A nanobody against the HypA maturation factor

An arginine sits on a loop of our target, offering a positive charge at its tip and a long stem for other side chains to lie against. Its neighbors in the site include prolines, glycines and a histidine. The target is HypA from Actinomycetota, a protein that helps hydrogenases mature.

Here is the target sequence: MHELAIADAIVQVASRHAAGRRVVAIDVRVGHLRQVVKDSLLFSFELTAQGTALEGARLNLEAVPAAGTCRVCDAYGPLGGFPLSCARCGALNVEVLEGQELEVEAVEVETDEVEVEGQLARSGGST

And here is the starting nanobody: EVQLVESGGGLVQAGGSLRLSCVASGIGFNFDVAAWYRQPPGNERDWVATIWGGELDYADSVKGRFTVSRDNAKNTLYLQMNSLEPEDTATYYCWDIYNDIWGQGTLVTVSS

Predicted starting complex, target first:
């Protein structure tokens, strides 16, 4: 259910950007702290995209590791573990700056351009 | 399920070298965000080194002596330890930070 709701949100955002054009690929940044199971999200996306302009589109997921400022090391670096801590010194006194992303980074759309002897022809328009 | 297994530990004389390996099993694994830690006898785990987005960071106590590397074709993270000192005696652990998985550790004993 969690990944299905995320997939639905991706379909909604990508559909608005596509403005009726067929979508070839979608690049999404997914923060590790979102606790998303990649294969479940990919499956949920395929299911949710059926019958839409996104059907058959590739969903490219970029995993974003947790990172931020350690207030003990006074430096930017990776965060991990449970509870979330500085990966260098183990301190819990951290500021989370990365790892909570859920963002559509890019939407690649198909164009109906057909190359004919020095002319550009379109079919299907921008819908 | 990812599992990490460290190896390469053992007894070495001061000034010697060892290479530790951390082999990952499972589907979808990578070592893009990982660390080495060590636990000296009777002490807490101490950070040794981190690999993060292609960057390498080292604790001051090991900088210049230890090198982290990886071989993604073998799903293996390495720790090359040179110029070993008795203070380097510890159980060494690898940590897959992204998946929050630790290995069981490999013991390194450095004798004078």
């Amino acid at each position: 259910m969690h990944e299905l709701a995320i997939a639905d949100a991706i379909v909604q955002v990508a559909s608005r950007h596509a403005a009726g054009r067929r979508v070839v690929a979608i690049d999404v940044r997914v923060g590790h702290l979102r606790q998303v199971v990649k294969d479940s999200l990919l499956f949920s996306f395929e299911l949710t995209a059926q019958g839409t302009a996104l059907e058959g589109a590739r969903l490219n997921l970029e995993a974003v590791p947790a990172a931020g400022t350690c207030r003990v090391c006074d430096a930017y670096g990776p965060l991990g573990g449970f509870p979330l801590s500085c990966a260098r010194c183990g301190a819990l006194n951290v500021e989370v700056l990365e790892g909570q992303e859920l963002e559509v980074e890019a939407v690649e759309v198909e164009t109906d351009e057909v190359e004919v002897e020095g002319q550009l022809a379109r079919s299907g328009g921008s819908t | 399920e990812v599992q990490l297994v460290e190896s390469g530990g053992g007894l070495v004389q001061a000034g010697g070298s060892l290479r530790l390996s951390c082999v990952a099993s499972g589907i979808g694994f990578n070592f893009d965000v990982a660390a080495w830690y060590r636990q000296p006898p009777g002490n807490e785990r101490d950070w040794v080194a981190t690999i993060w987005g292609g960057e390498l960071d080292y604790a001051d106590s090991v900088k210049g002596r230890f090198t982290v590397s990886r071989d993604n074709a073998k799903n293996t993270l390495y720790l090359q330890m040179n110029s070993l000192e008795p203070e380097d005696t510890a159980t060494y652990y690898c940590w897959d930070i992204y998946n929050d998985i630790w290995g069981q550790g490999t013991l390194v004993t450095v004798s004078s």

Every structure and outcome here came from a prediction, and real binding may differ. Residues are numbered sequentially along each chain, without an antibody numbering scheme. Each candidate carried substitutions in the nanobody and was compared with its parent, the best design up to that point.

Candidate 1. We began with D100E in CDR3, where the binder's Asp100 rested against the target's Gly81. The predicted hold on the target was looser than the parent's. No reliable binding geometry emerged. Glutamate keeps the charge but reaches farther, perhaps too far for a spot so close to the target's backbone.

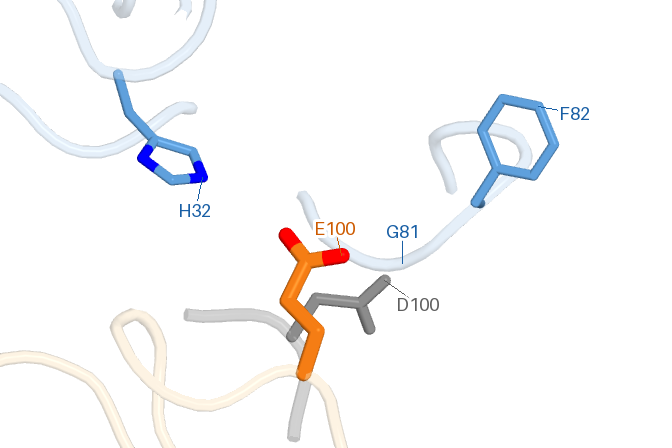
D100E laid onto the parent's pose, with the old side chain gray, the new one orange, and target residues His32, Gly81 and Phe82 blue. Only one of the repeated predictions is pictured each time, with dashes for its possible hydrogen bonds; the text goes by what most predictions agree on, which may be fewer bonds.

Candidate 2. W95Y/I97W changed two CDR3 residues: Trp95 lay on the target's Gly80, Gly81 and Ala87, and Ile97 on its Pro78 and Ala87. The pair likely disfavored complex formation. The model could not place the binder with confidence. Shrinking one side chain while enlarging the other may have spoiled their fit against this loop.

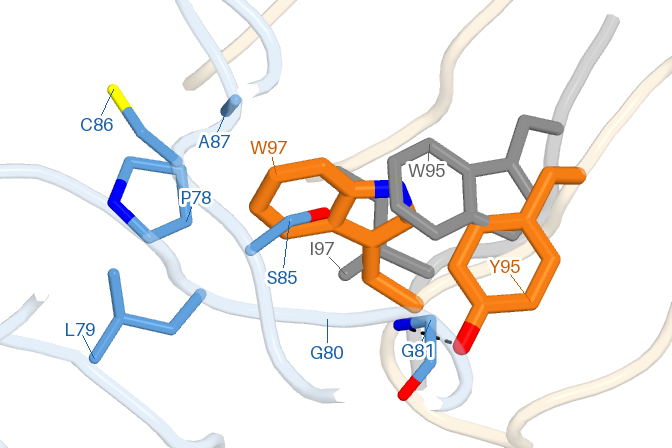
W95Y/I97W beside the target's Pro78, Gly80, Gly81 and Ala87.

Candidate 3. D57N altered the CDR2 aspartate that formed a salt bridge with the target's Arg88. It rendered the binder less potent at binding, by prediction, and its position became uncertain. Asparagine has nearly the shape of aspartate without the charge, so the charge was probably what mattered.

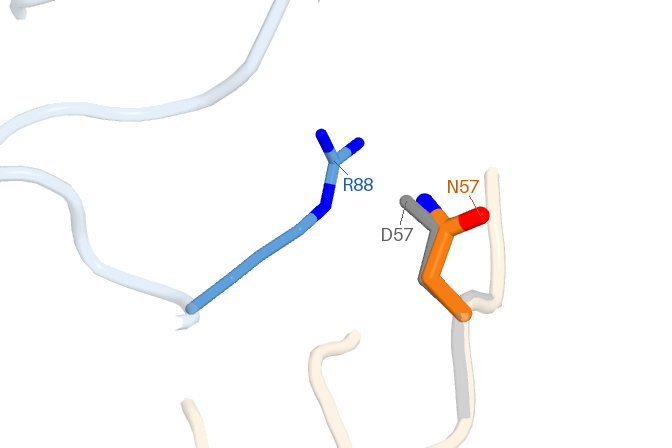
D57N laid onto the parent's pose, with the target's Arg88.

Candidate 4. In T50P/I97V, CDR2's Thr50 had only grazed the target's Pro78, Ala87 and Arg88, while Ile97 leaned on Pro78 and Ala87. Modelled in complex, this variant was seemingly a weaker binder, with no dependable arrangement. Proline may have distorted the binder's backbone, or valine may have left a gap.

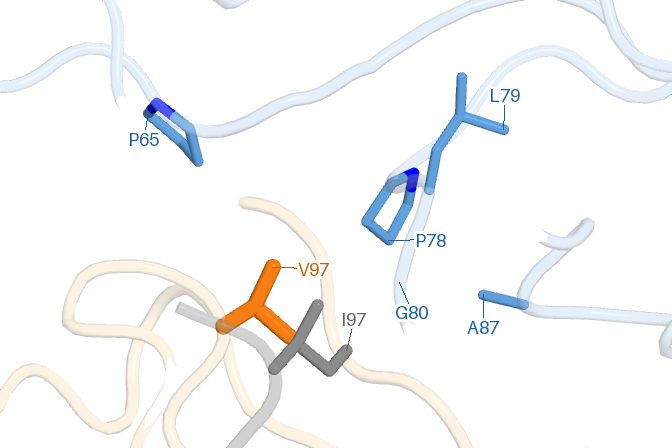
The I97V part of T50P/I97V, near the target's Pro78, Gly80 and Ala87.

Candidate 5. I97N/Y98Q replaced Ile97 and its CDR3 neighbor Tyr98, which lay against the target's His32, Ala63 and Pro65 and made a backbone hydrogen bond with His32. Predicted affinity decreased relative to the parent. The docking was too uncertain to assign contacts, but polar amides plausibly make poor partners for proline and alanine.

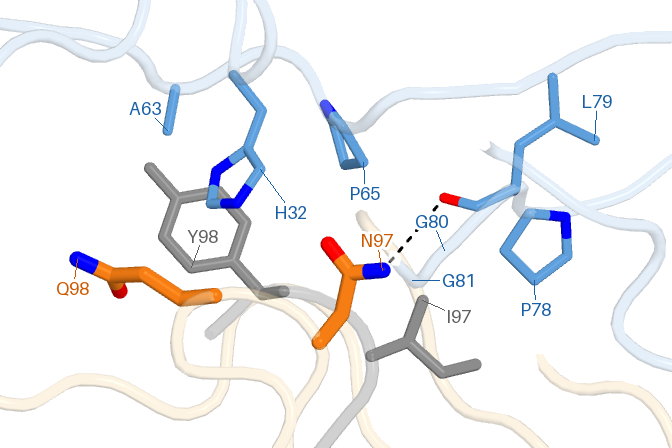
I97N/Y98Q among the target's His32, Ala63, Pro65 and Pro78.

Candidate 6. V33Y/D57I involved Val33 in CDR1, which touched the target's Pro65, and Asp57, the partner of its Arg88. Together they left the computed hold looser, without a trustworthy pose. Isoleucine cannot form the salt bridge, and the tyrosine may also have been too bulky.

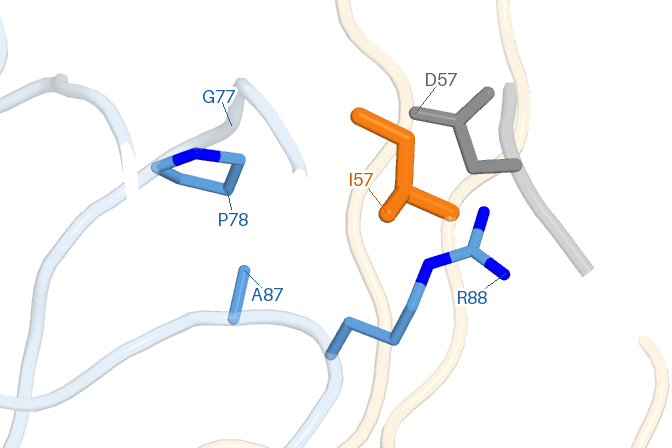
The D57I part of V33Y/D57I, near the target's Pro78, Ala87 and Arg88.

Candidate 7. D57Y/Y98Q exchanged the aspartate facing the target's Arg88 and the tyrosine lying over its His32, Ala63 and Pro65. This was expected to disfavor complex formation. No convincing complex appeared. Losing the charge could have been enough, so we learned little about the glutamine.

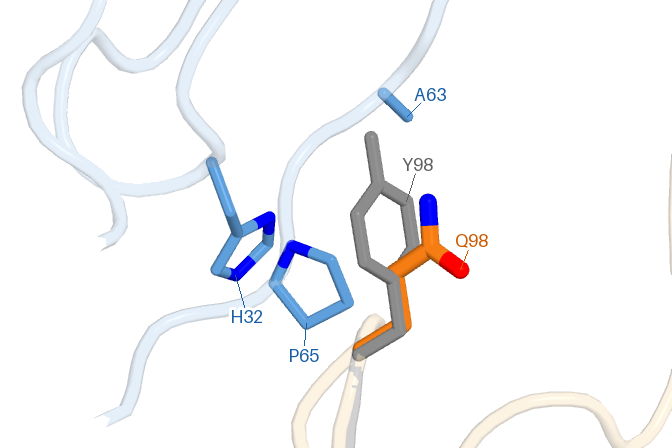
The Y98Q part of D57Y/Y98Q laid onto the parent's pose, with the target's His32, Ala63 and Pro65.

Candidate 8. Y98W changed only the tyrosine on the target's His32, Ala63 and Pro65. It made the binder less potent in the model, which found no secure placement. Tryptophan is still aromatic, but its wider, rigid ring system may not have fitted this patch.

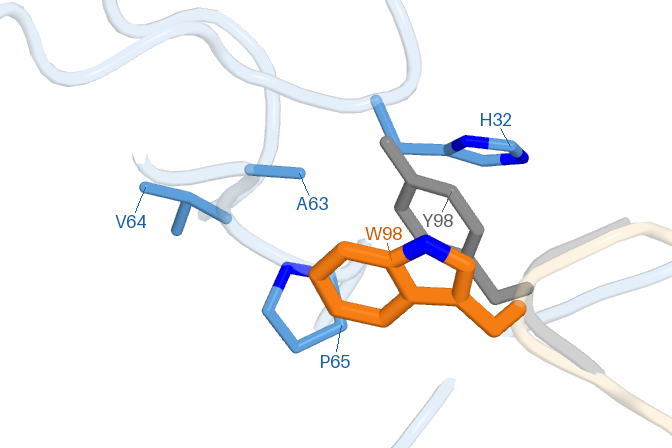
Y98W beside the target's His32, Ala63, Val64 and Pro65.

Candidate 9. W52V replaced the CDR2 tryptophan spread across the target's Ala67, Tyr76, Gly77 and Pro78. The modelled variant appeared to bind more weakly, and its orientation was unresolved. A flat ring suits a strand where glycine exposes the backbone, and valine probably covered too little of it.

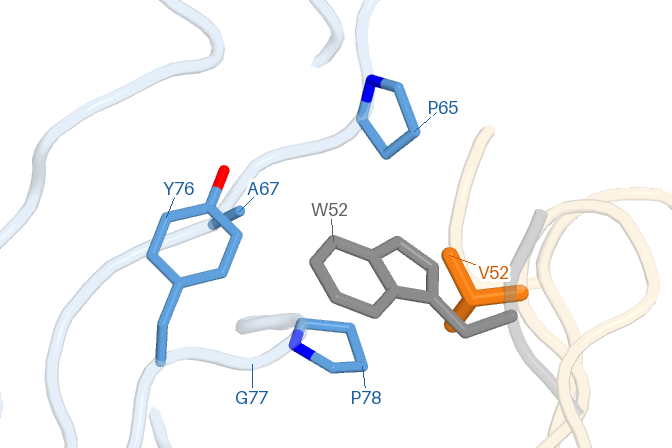
W52V facing the target's Ala67, Tyr76, Gly77 and Pro78.

Candidate 10. V33F put an aromatic ring where the binder's valine met the target's Pro65. Computed affinity fell below the parent's. There was no credible pose to inspect, though this substitution and the earlier tyrosine both suggested limited room at that position.

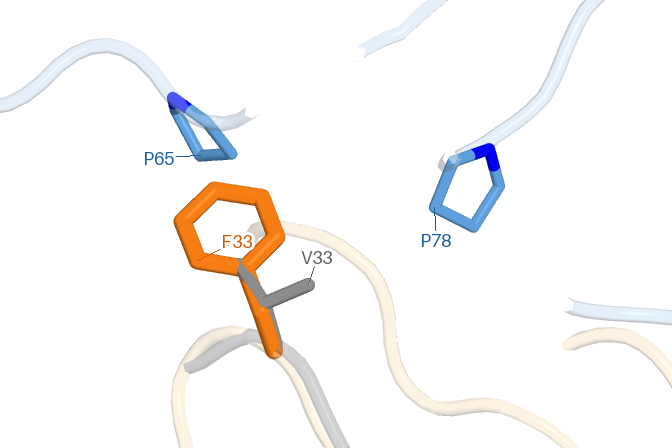
V33F laid onto the parent's pose, with the target's Pro65 and Pro78.

Candidate 11. V33T/D100G changed the valine on the target's Pro65 and the aspartate on its Gly81. The predicted hold loosened, and the binder found no clear seat. Threonine brought a hydroxyl to a nonpolar contact, while glycine removed a side chain and added flexibility. Either could have been responsible.

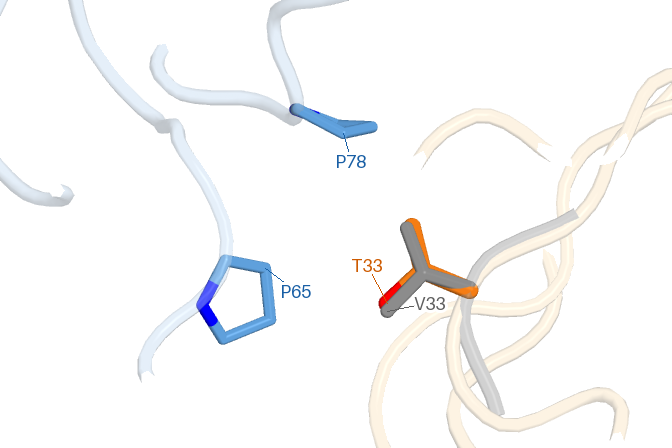
The V33T part of V33T/D100G laid onto the parent's pose, with the target's Pro65 and Pro78.

Candidate 12. T50I replaced the CDR2 threonine that just brushed the target's Pro78, Ala87 and Arg88. It likely favored complex formation, and by a large margin, so this design became the parent. Ile50 now packed against those same residues. The binder's framework Tyr37 gained a hydrogen bond to the Arg88 backbone and its Tyr98 gained another to His32, although its Ile97 lost contact with Ala87. The larger, nonpolar side chain probably filled a gap between the proline ring and the arginine stem.

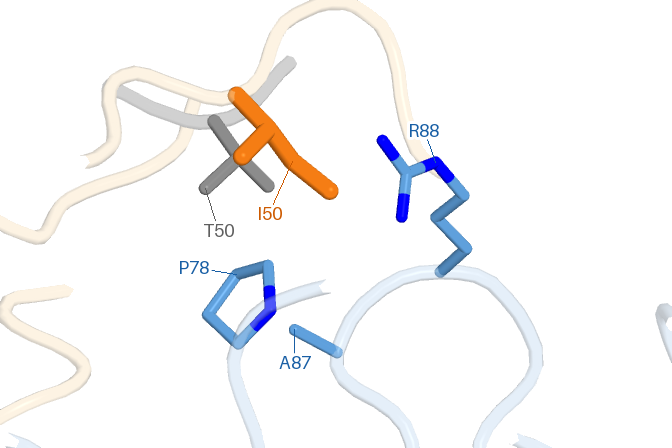
T50I among the target's Pro78, Ala87 and Arg88.

Candidate 13. V33A, made on the Ile50 parent, shortened the valine touching the target's Pro65. It rendered the binder less potent in the prediction. Ala33 left Pro65 and only skimmed the target's Pro78. The binder's Tyr98 traded its hydrogen bonds with His32 for packing and a hydrogen bond at the target's Ala66, and its Trp52 lost Ala67. Valine may have been helping to keep the tyrosine in place.

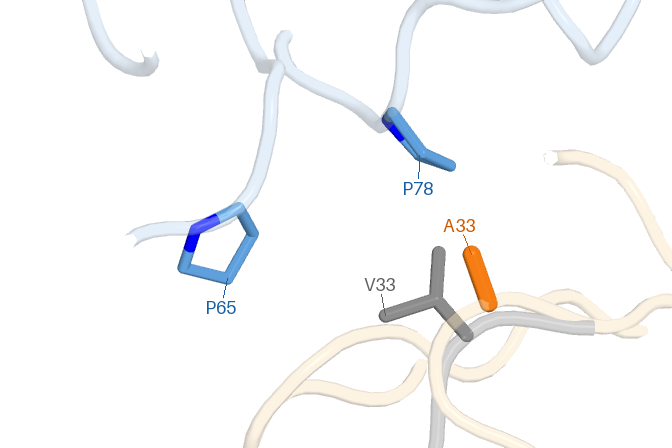
V33A near the target's Pro65 and Pro78.

Candidate 14. In W95H/Y98M, Trp95 had covered the target's Gly80 and Ala87, and Tyr98 had lain on its His32, Ala63 and Pro65, hydrogen bonding to His32. The modelled variant was seemingly a weaker binder. Met98 kept the packing and the backbone hydrogen bond, but His95 made no lasting contact. The binder's Ile97 shifted from Pro78 to Ala87, and its Tyr37 lost the bond to Arg88. The contacts pointed toward the missing tryptophan, although neither substitution was tested alone.

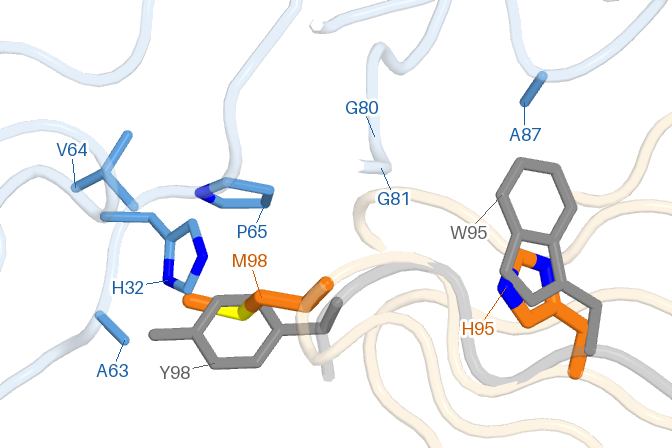
W95H/Y98M with the target's His32, Pro65, Gly80 and Ala87.

Candidate 15. D57V/Y98L placed aliphatic residues at the salt bridge to the target's Arg88 and at the tyrosine's site on its His32, Ala63 and Pro65. Predicted affinity dropped sharply, and the complex could not be modelled with any assurance. This fitted a need for charge at binder position 57, leaving the leucine's share unknown.

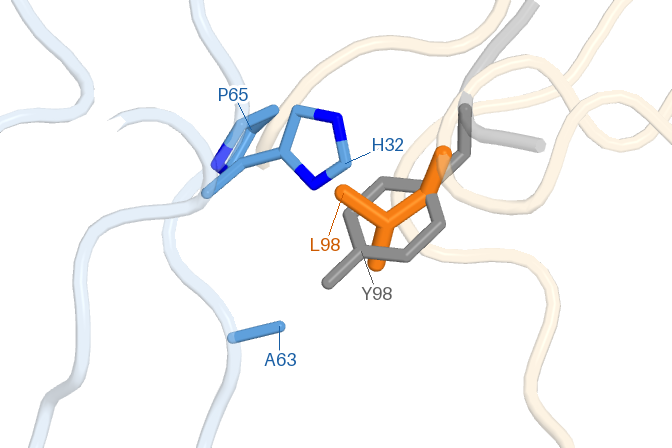
The Y98L part of D57V/Y98L, beside the target's His32, Ala63 and Pro65.

Candidate 16. I97D introduced a carboxylate where the binder's isoleucine rested on the target's Pro78. The computed hold was far looser than the parent's, with no well-defined pose. Burying a charge against a proline ring would cost it its water and offer no partner in return, which may explain the loss.

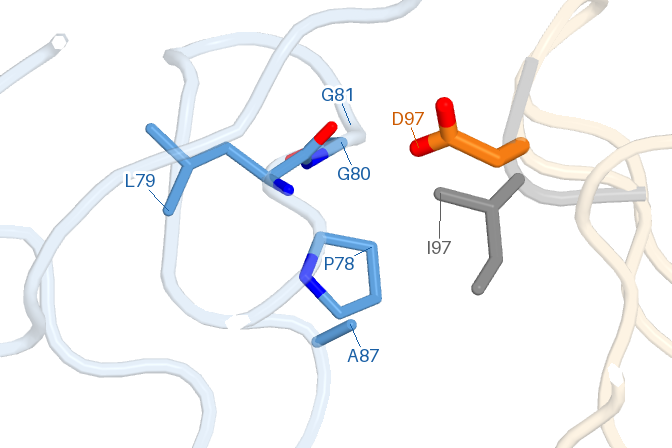
I97D laid onto the parent's pose, with the target's Pro78, Gly80 and Ala87.

Candidate 17. V33A/Y98M changed two residues that shared the target's Pro65, with Tyr98 also engaging its His32 and Ala63. The pair likely favored complex formation, and it joined Ile50 in the new parent. Ala33 stayed on Pro65, while Met98 packed on His32 and Pro65 and retained the backbone hydrogen bond. The tyrosine's other hydrogen bond and its Ala63 contact disappeared, as did the contact of the binder's Trp52 with Ala67, so the contacts alone did not explain the gain. Since V33A by itself had fared worse, methionine evidently suited the alanine better than tyrosine had, perhaps through its flexibility.

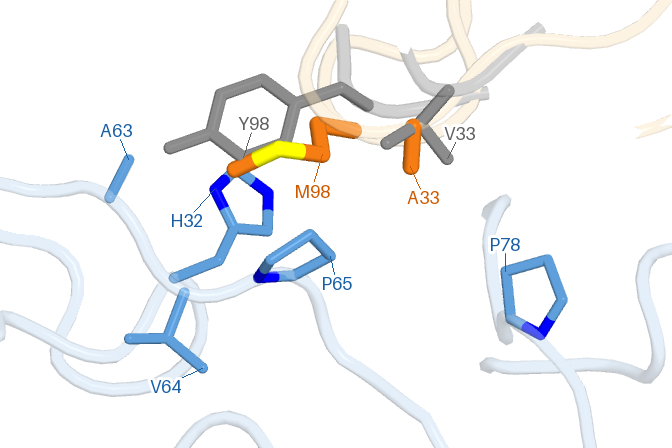
V33A/Y98M around the target's His32, Ala63, Pro65 and Pro78.

Candidate 18. D32N/I97F replaced the binder's Asp32 in CDR1, which lightly touched the target's Ala63 and Pro65, and its Ile97, which sat on Pro78. The pair was predicted to make the binder less potent. Yet Asn32 hydrogen bonded to the Ala63 backbone, and Phe97 spread over the target's Pro78, Leu79, Gly80 and Ala87, with a backbone-to-backbone bond to Gly81. The binder's Trp95, Met98 and Asp100 also gained contacts. This richer interface did not account for the result, a reminder that added contacts need not improve a design.

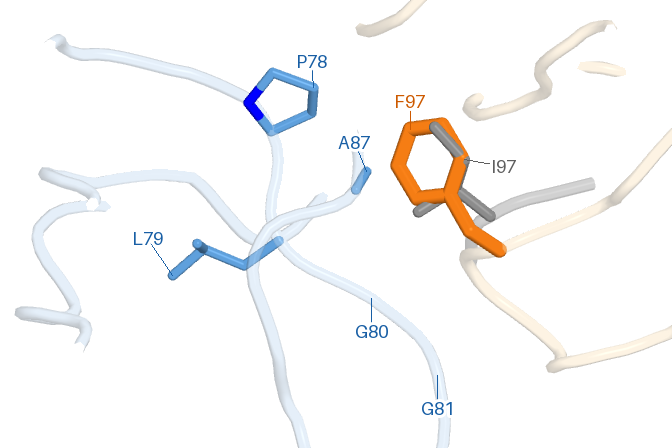
The I97F part of D32N/I97F, along the target's Pro78, Leu79, Gly80, Gly81 and Ala87.

Candidate 19. D57S put a small, neutral side chain in place of the aspartate paired with the target's Arg88. The modelled variant appeared to be a much weaker binder, and no firm placement survived. Serine can hydrogen bond, but like every other replacement tried here it lacked the negative charge, the likeliest common cause.

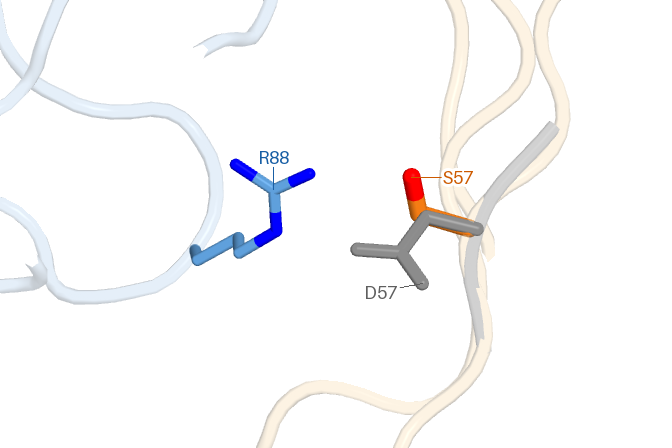
D57S laid onto the parent's pose, with the target's Arg88.

The best design overall was candidate 17, carrying V33A/T50I/Y98M. It was predicted to bind far better than the starting nanobody, with moderate confidence in the modelled interface.

Here is its sequence: EVQLVESGGGLVQAGGSLRLSCVASGIGFNFDAAAWYRQPPGNERDWVAIIWGGELDYADSVKGRFTVSRDNAKNTLYLQMNSLEPEDTATYYCWDIMNDIWGQGTLVTVSS

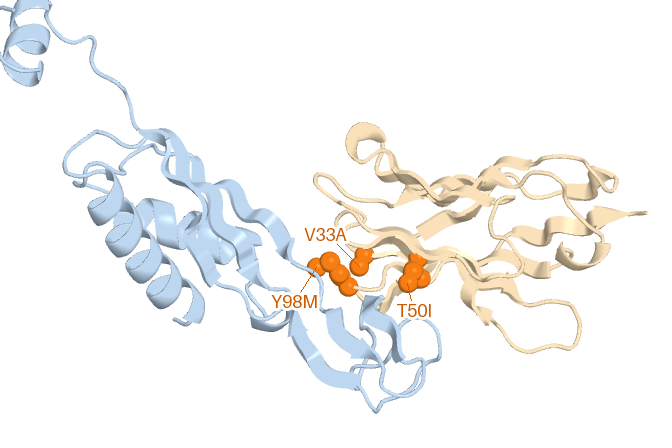
The final complex, with the target pale blue, the binder pale orange, and the side chains changed by V33A/T50I/Y98M as orange spheres.

So what did this target want? Around its Arg88, the predictions favored a negative charge at binder position 57 and a nonpolar isoleucine at 50, reaching across to Pro78. The binder's framework Trp47 and Tyr37 were never varied, but the first lay against that arginine and the second hydrogen bonded to the backbone of Ala87 and Arg88.

Along the target's glycine-rich stretch, the predictions favored broad rings, with the binder's Trp52 over Tyr76, Gly77 and Pro78 and, less certainly, its Trp95 over Gly80 and Ala87. They also favored keeping the binder's Ile97 on Pro78 and its short Asp100 by Gly81. At the target's His32 and Pro65, they preferred a small alanine at binder position 33 together with a flexible methionine at 98, whose backbone bonded to the histidine.

By the same predictions, a designer should avoid neutralizing binder position 57, shrinking either of those tryptophans, putting a charge at 97, or crowding Pro65 with a ring at 33 or a tryptophan at 98. Positions 33 and 98 are best chosen together.